Nanobody design against a HicB-like antitoxin domain

A phenylalanine stood out on one helix of the target site, with a leucine beside it and a short strand and several loops nearby. The target was a HicB-like antitoxin domain-containing protein from a toxin-antitoxin system, and the binder was a nanobody of 118 residues. All structures and binding effects here were computed, and would need to be confirmed by experiment.

Target sequence: MIRTYQYYAIFNFAEDGINVTFPDLPGCITCGDSVDEALLMAKEALELFLDGEPVEDIPPPQWLMPELLNLKDKAYLIEASITYY

Starting nanobody: QVQLVETGGGLVQAGGSLRLSCATSGFTGYIFNAGWYRQAPGKERELVASIYALGNTRYADSVKGRFTISRDNAKNTISLEMNSLKPDDTAVYYCNIIYKGRGYGENWGQGTQVTVSS

Numbering ran sequentially along each chain, without an antibody numbering scheme. Every change was made in the nanobody, and each variant was compared with its parent, the best design up to that point.

The first variant was F32L+Y52H+T57S. In CDR1, Phe32 lay against the target's Cys28, Ala45, Leu48 and Phe49. In CDR2, Tyr52 covered the target strand at Ile29, Thr30 and Cys31, while Thr57 only grazed Cys31. The variant ranked far worse, with no reliable model of the complex. Shrinking two aromatic side chains may have removed too much packing, but the three effects could not be separated.

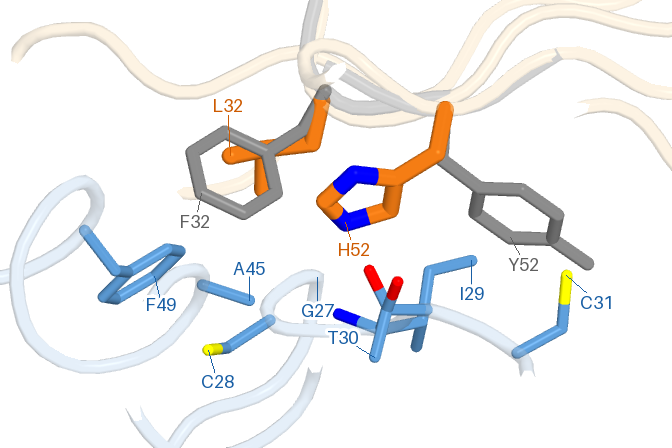
F32L and Y52H laid onto the parent's pose near target Ile29, Cys31 and Phe49, with old side chains gray, new ones orange and target residues blue. These views use one predicted model apiece and draw its polar contacts as dashes; the discussion ignores those that don't recur across predictions.

N56Q lengthened a CDR2 amide that hydrogen-bonded to the target's Thr30 and Cys31 backbone and rested against Cys31 and Met41. Predicted binding was stronger, and this became the parent. Gln56 kept the same contacts, but the binder's Arg58 traded its bonds with target Asp16 and Asn19 for contact with Cys31 and a salt bridge to Asp33. Binder Lys100 gained a hydrogen bond to the target's Phe49 backbone, and binder Asp61 no longer sat near the like charge of target Glu15. The longer side chain may have let the nanobody settle more favorably.

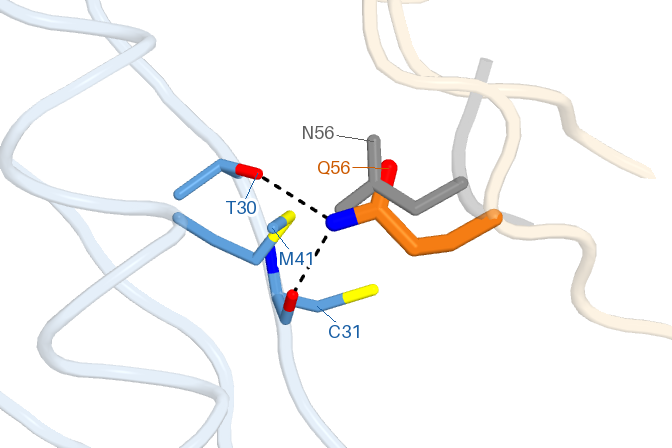
N56Q beside target Thr30, Cys31 and Met41.

I98Q put an amide in CDR3 where isoleucine touched the target's Gly27 and Ile29. The modelled interaction got weaker. Gln98 reached Ile29 but not Gly27, and binder Lys100 lost a hydrogen bond to the target's Asp51 backbone. A polar group probably suited this nonpolar patch less well.

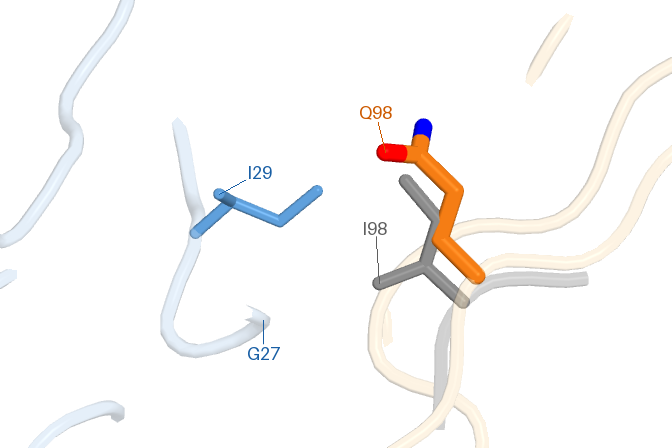
I98Q with target Gly27 and Ile29.

Y52F+A53G+K100E removed the hydroxyl from Tyr52 on the target strand, trimmed Ala53, which brushed target Leu48, and reversed a CDR3 charge. Lys100 had lain along target Phe49 and Glu53, forming a salt bridge with Glu53 and hydrogen bonds to the Phe49 and Asp51 backbone. The predicted loss was large, and no dependable pose emerged. Glutamate would be expected to repel Glu53, though the other changes could also have contributed.

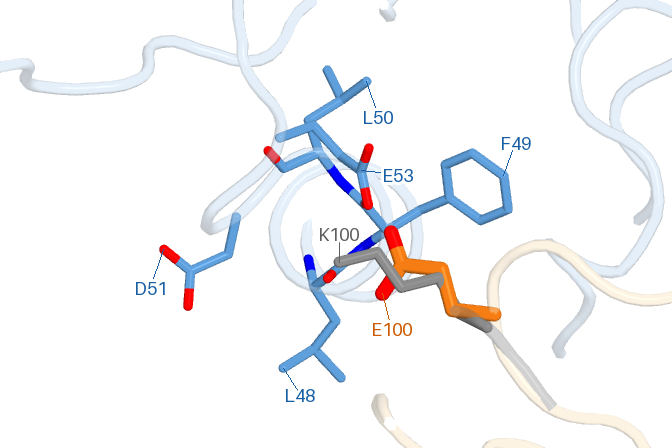
K100E laid onto the parent's pose near target Phe49, Asp51 and Glu53.

Y30F+F32L+Y52L altered three aromatics: Tyr30 of CDR1 on target Leu48, Phe32 in the patch around target Phe49, and Tyr52 on the strand. It ranked far below the parent and could not be placed with confidence. Leucines retained hydrophobic character but perhaps could not cover what the flat rings had covered.

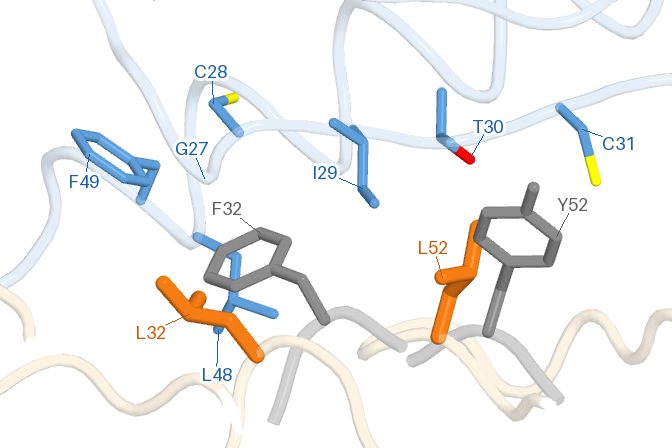
F32L and Y52L near target Cys28, Ile29, Cys31 and Phe49.

N33V+Q56N+Y104G replaced CDR1 Asn33, which touched target Ile29, shortened Gln56 at target Thr30 and Cys31, and removed the CDR3 ring that met target Pro26. Predicted binding was much weaker. Val33 made only glancing contact and Gly104 had no steady partner. Asn56 kept its hydrogen bonds, but the binder's Arg58 and Asp61 reverted to their starting arrangement, and its Ile98 left target Ile29. Undoing N56Q plausibly explained part of the loss.

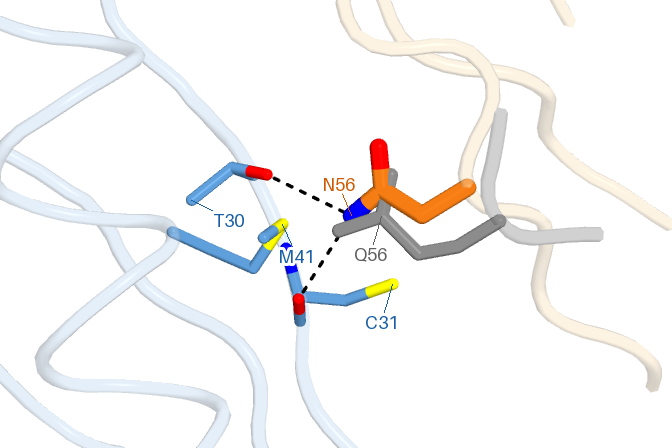
Q56N beside target Thr30, Cys31 and Met41.

Y52I, on its own, exchanged the ring over target Ile29, Thr30 and Cys31 for a branched aliphatic side chain. The result was a large predicted loss, with no trustworthy pose. Hydrophobicity alone was evidently not enough here, and the breadth of the ring probably mattered.

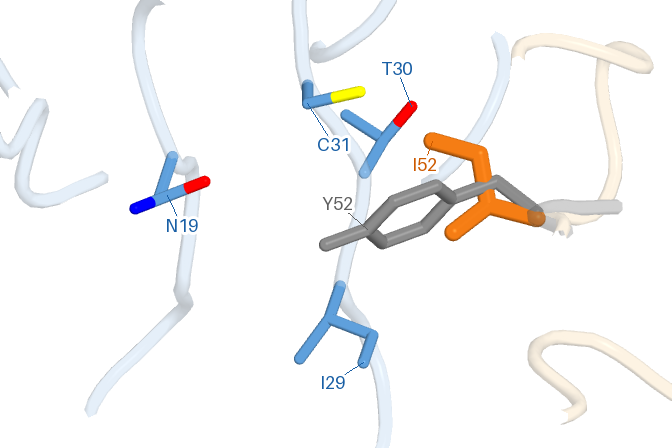
Y52I laid onto the parent's pose at target Ile29, Thr30 and Cys31.

K100F offered an aromatic ring in place of the lysine that lay on target Phe49 and paired with Glu53. This variant ranked far worse and had no convincing bound model. Phenylalanine could supply neither the salt bridge nor the side-chain hydrogen bonds to backbone oxygens, so the lysine's charged tip was likely important.

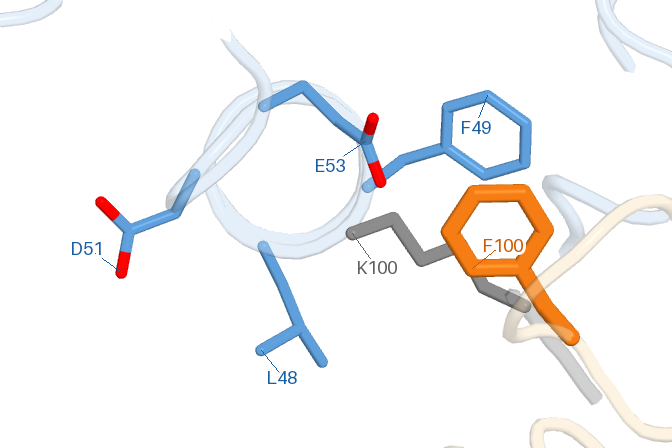
K100F near target Phe49, Asp51 and Glu53.

I98S placed a small hydroxyl side chain where Ile98 met the target's Gly27 and Ile29. It was predicted to bind more weakly. Ser98 hydrogen-bonded to the Gly27 backbone, and binder Asn33 to the Ile29 backbone, but Ser98 did not reach Ile29. Binder Tyr30 left target Leu48, and binder Lys100 lost its salt bridge and its bond to the Phe49 backbone. As with glutamine, losing nonpolar bulk seemed to unsettle the neighboring lysine, and new hydrogen bonds did not make up for it.

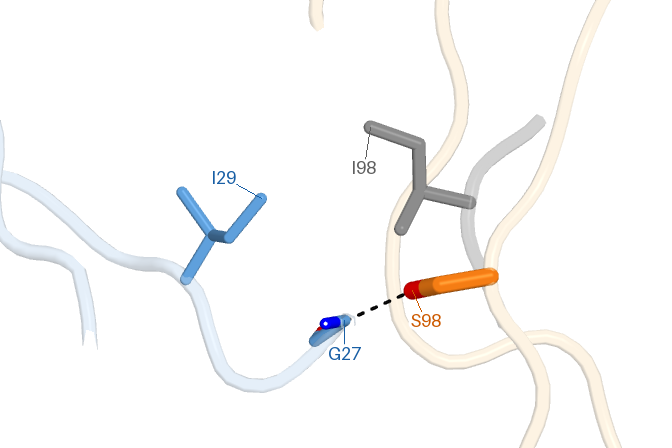
I98S with target Gly27 and Ile29.

Y30V reduced the CDR1 tyrosine on target Leu48 to a small hydrophobic residue. The modelled interaction got stronger, and the change was carried forward with N56Q. Val30 still touched Leu48, while binder Tyr104 lost contact with target Pro26. A ring was apparently unnecessary here, but the contacts did not explain the gain.

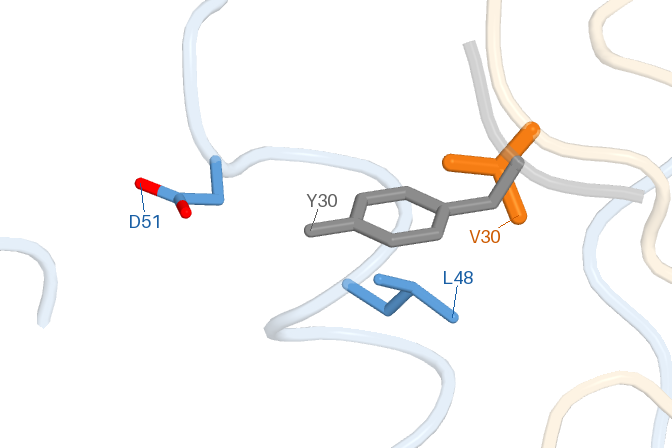
Y30V near target Leu48 and Asp51.

F32I+Y52I+G101S replaced the rings on the target's Phe49 patch and strand, and added a side chain to CDR3 Gly101, whose backbone hydrogen-bonded to that of target Pro26. It ranked much worse, without a credible pose. Y52I had already done that alone, so little could be learned about the other changes.

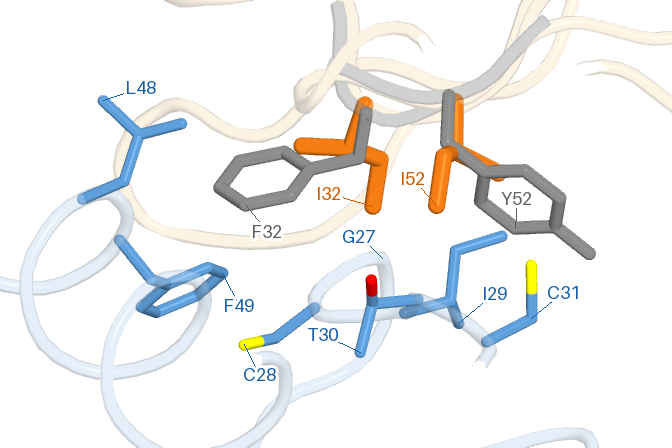
F32I and Y52I laid onto the parent's pose near target Ile29, Cys31 and Phe49.

N33V was then tested singly, replacing the amide against target Ile29. Predicted binding was essentially unchanged, and the parent was kept. Val33 touched Ile29, binder Tyr52 lost that contact, and binder Arg58 gained a hydrogen bond to the target's Asp16 backbone. The position seemed to accept either residue, suggesting that the earlier loss with N33V+Q56N+Y104G came mainly from the other two changes.

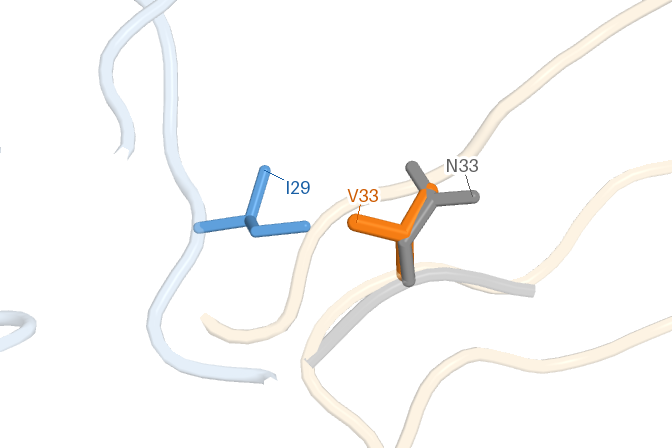
N33V beside target Ile29.

Y52E+L54Y+Y99N put a charge in place of the ring on the strand and enlarged CDR2 Leu54, which sat against Met41, Glu44 and Ala45 of the target helix. It also replaced CDR3 Tyr99, which skimmed target Pro26 and Gly27. A large predicted loss followed, and the binding pose was uncertain. Losing Tyr52 may have been sufficient, leaving the effect of a ring at position 54 unknown.

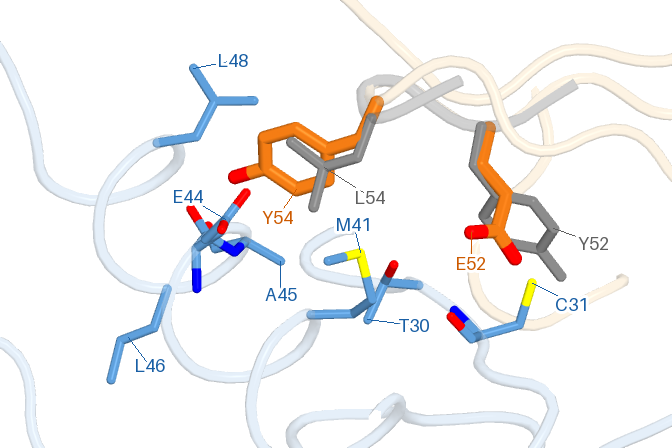
L54Y and Y52E laid onto the parent's pose near target Thr30, Cys31, Met41 and Ala45.

V30T+L54N+G101P made polar the two side chains that touched target Leu48 and the helix at Met41, Glu44 and Ala45, and put proline at the glycine bonded to target Pro26. The variant was predicted to bind far more weakly, and no reliable pose was found. Poorer helix packing was one possible cause. Another was proline, which restricts the backbone and has no amide hydrogen to donate.

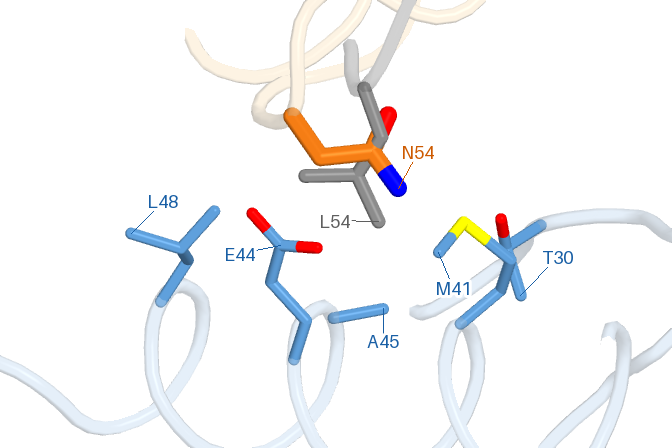
L54N near target Met41, Glu44 and Ala45.

Y52N put a short amide where tyrosine spanned target Ile29, Thr30 and Cys31. It ranked far worse and gave no confident model of the complex. Since polar and aliphatic replacements had each done this alone, the strand probably needed a large, flat partner.

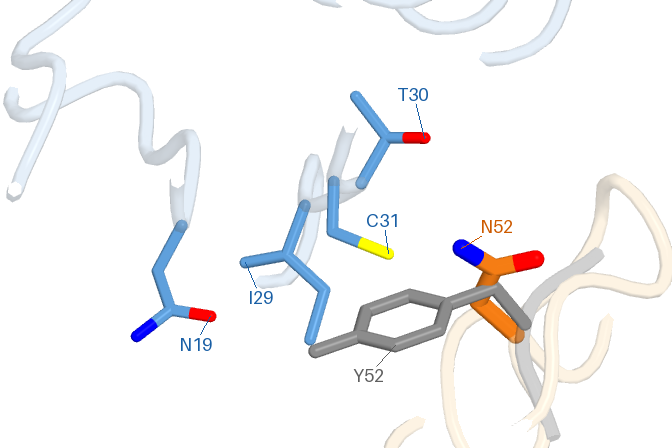
Y52N laid onto the parent's pose at target Ile29, Thr30 and Cys31.

Y99Q+G101W+R102G reworked CDR3. Tyr99 and Arg102 had only skimmed target Pro26 and Gly27, and Gly101 had contributed its backbone hydrogen bond to Pro26. The result was a predicted gain, and all three changes were kept. Trp101 preserved the backbone bond, lay against target Leu25, Pro26, Phe49, Glu53 and Pro59, and hydrogen-bonded to Glu53. Gln99 and Gly102 remained marginal to the interface. Tryptophan suited this largely nonpolar patch with an acidic edge, but no variant isolated its contribution.

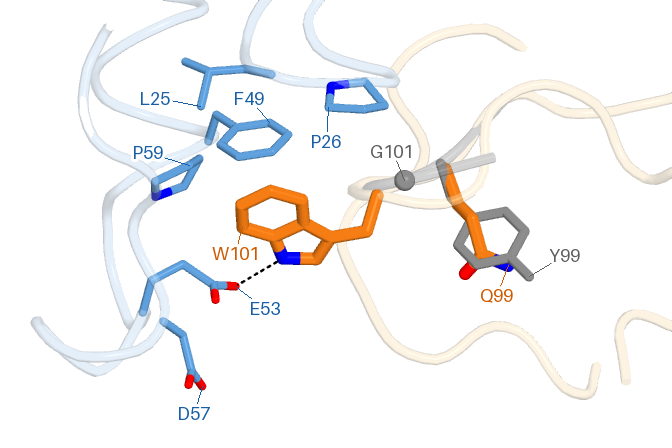
G101W and Y99Q near target Leu25, Pro26, Phe49, Glu53 and Pro59.

That variant was the best overall, carrying Y30V+N56Q+Y99Q+G101W+R102G. It ranked far better than the start, and its interface was predicted with confidence.

Final nanobody: QVQLVETGGGLVQAGGSLRLSCATSGFTGVIFNAGWYRQAPGKERELVASIYALGQTRYADSVKGRFTISRDNAKNTISLEMNSLKPDDTAVYYCNIIQKWGGYGENWGQGTQVTVSS

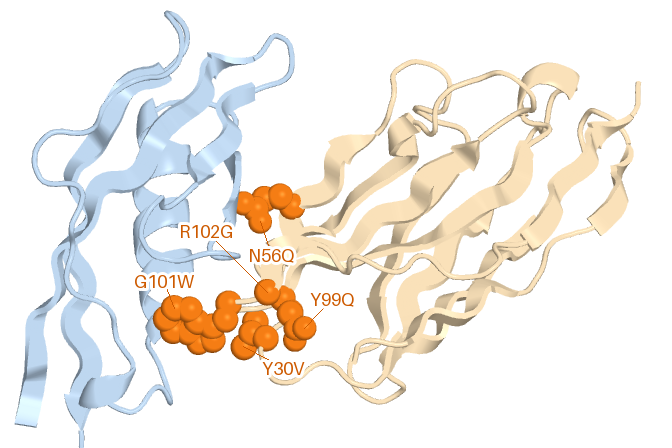
The final complex, with the target pale blue, the nanobody pale orange and the side chains that differ from the start as orange spheres.

Along the target's Ile29–Cys31 strand, the predictions favored tyrosine at binder position 52, glutamine at 56 for hydrogen bonding, and nonpolar isoleucine at 98, with Arg58 reaching target Asp33. Around the target's Phe49 and Glu53, they favored lysine at 100 and a CDR3 carrying tryptophan at 101. Binder Phe32 and Leu54 covered the target helix in every leading design, although neither was tested alone. Valine was preferred to tyrosine at 30, and position 33 accepted asparagine or valine. The predictions argued against giving up the ring at 52, making 98 polar, or removing the positive charge at 100.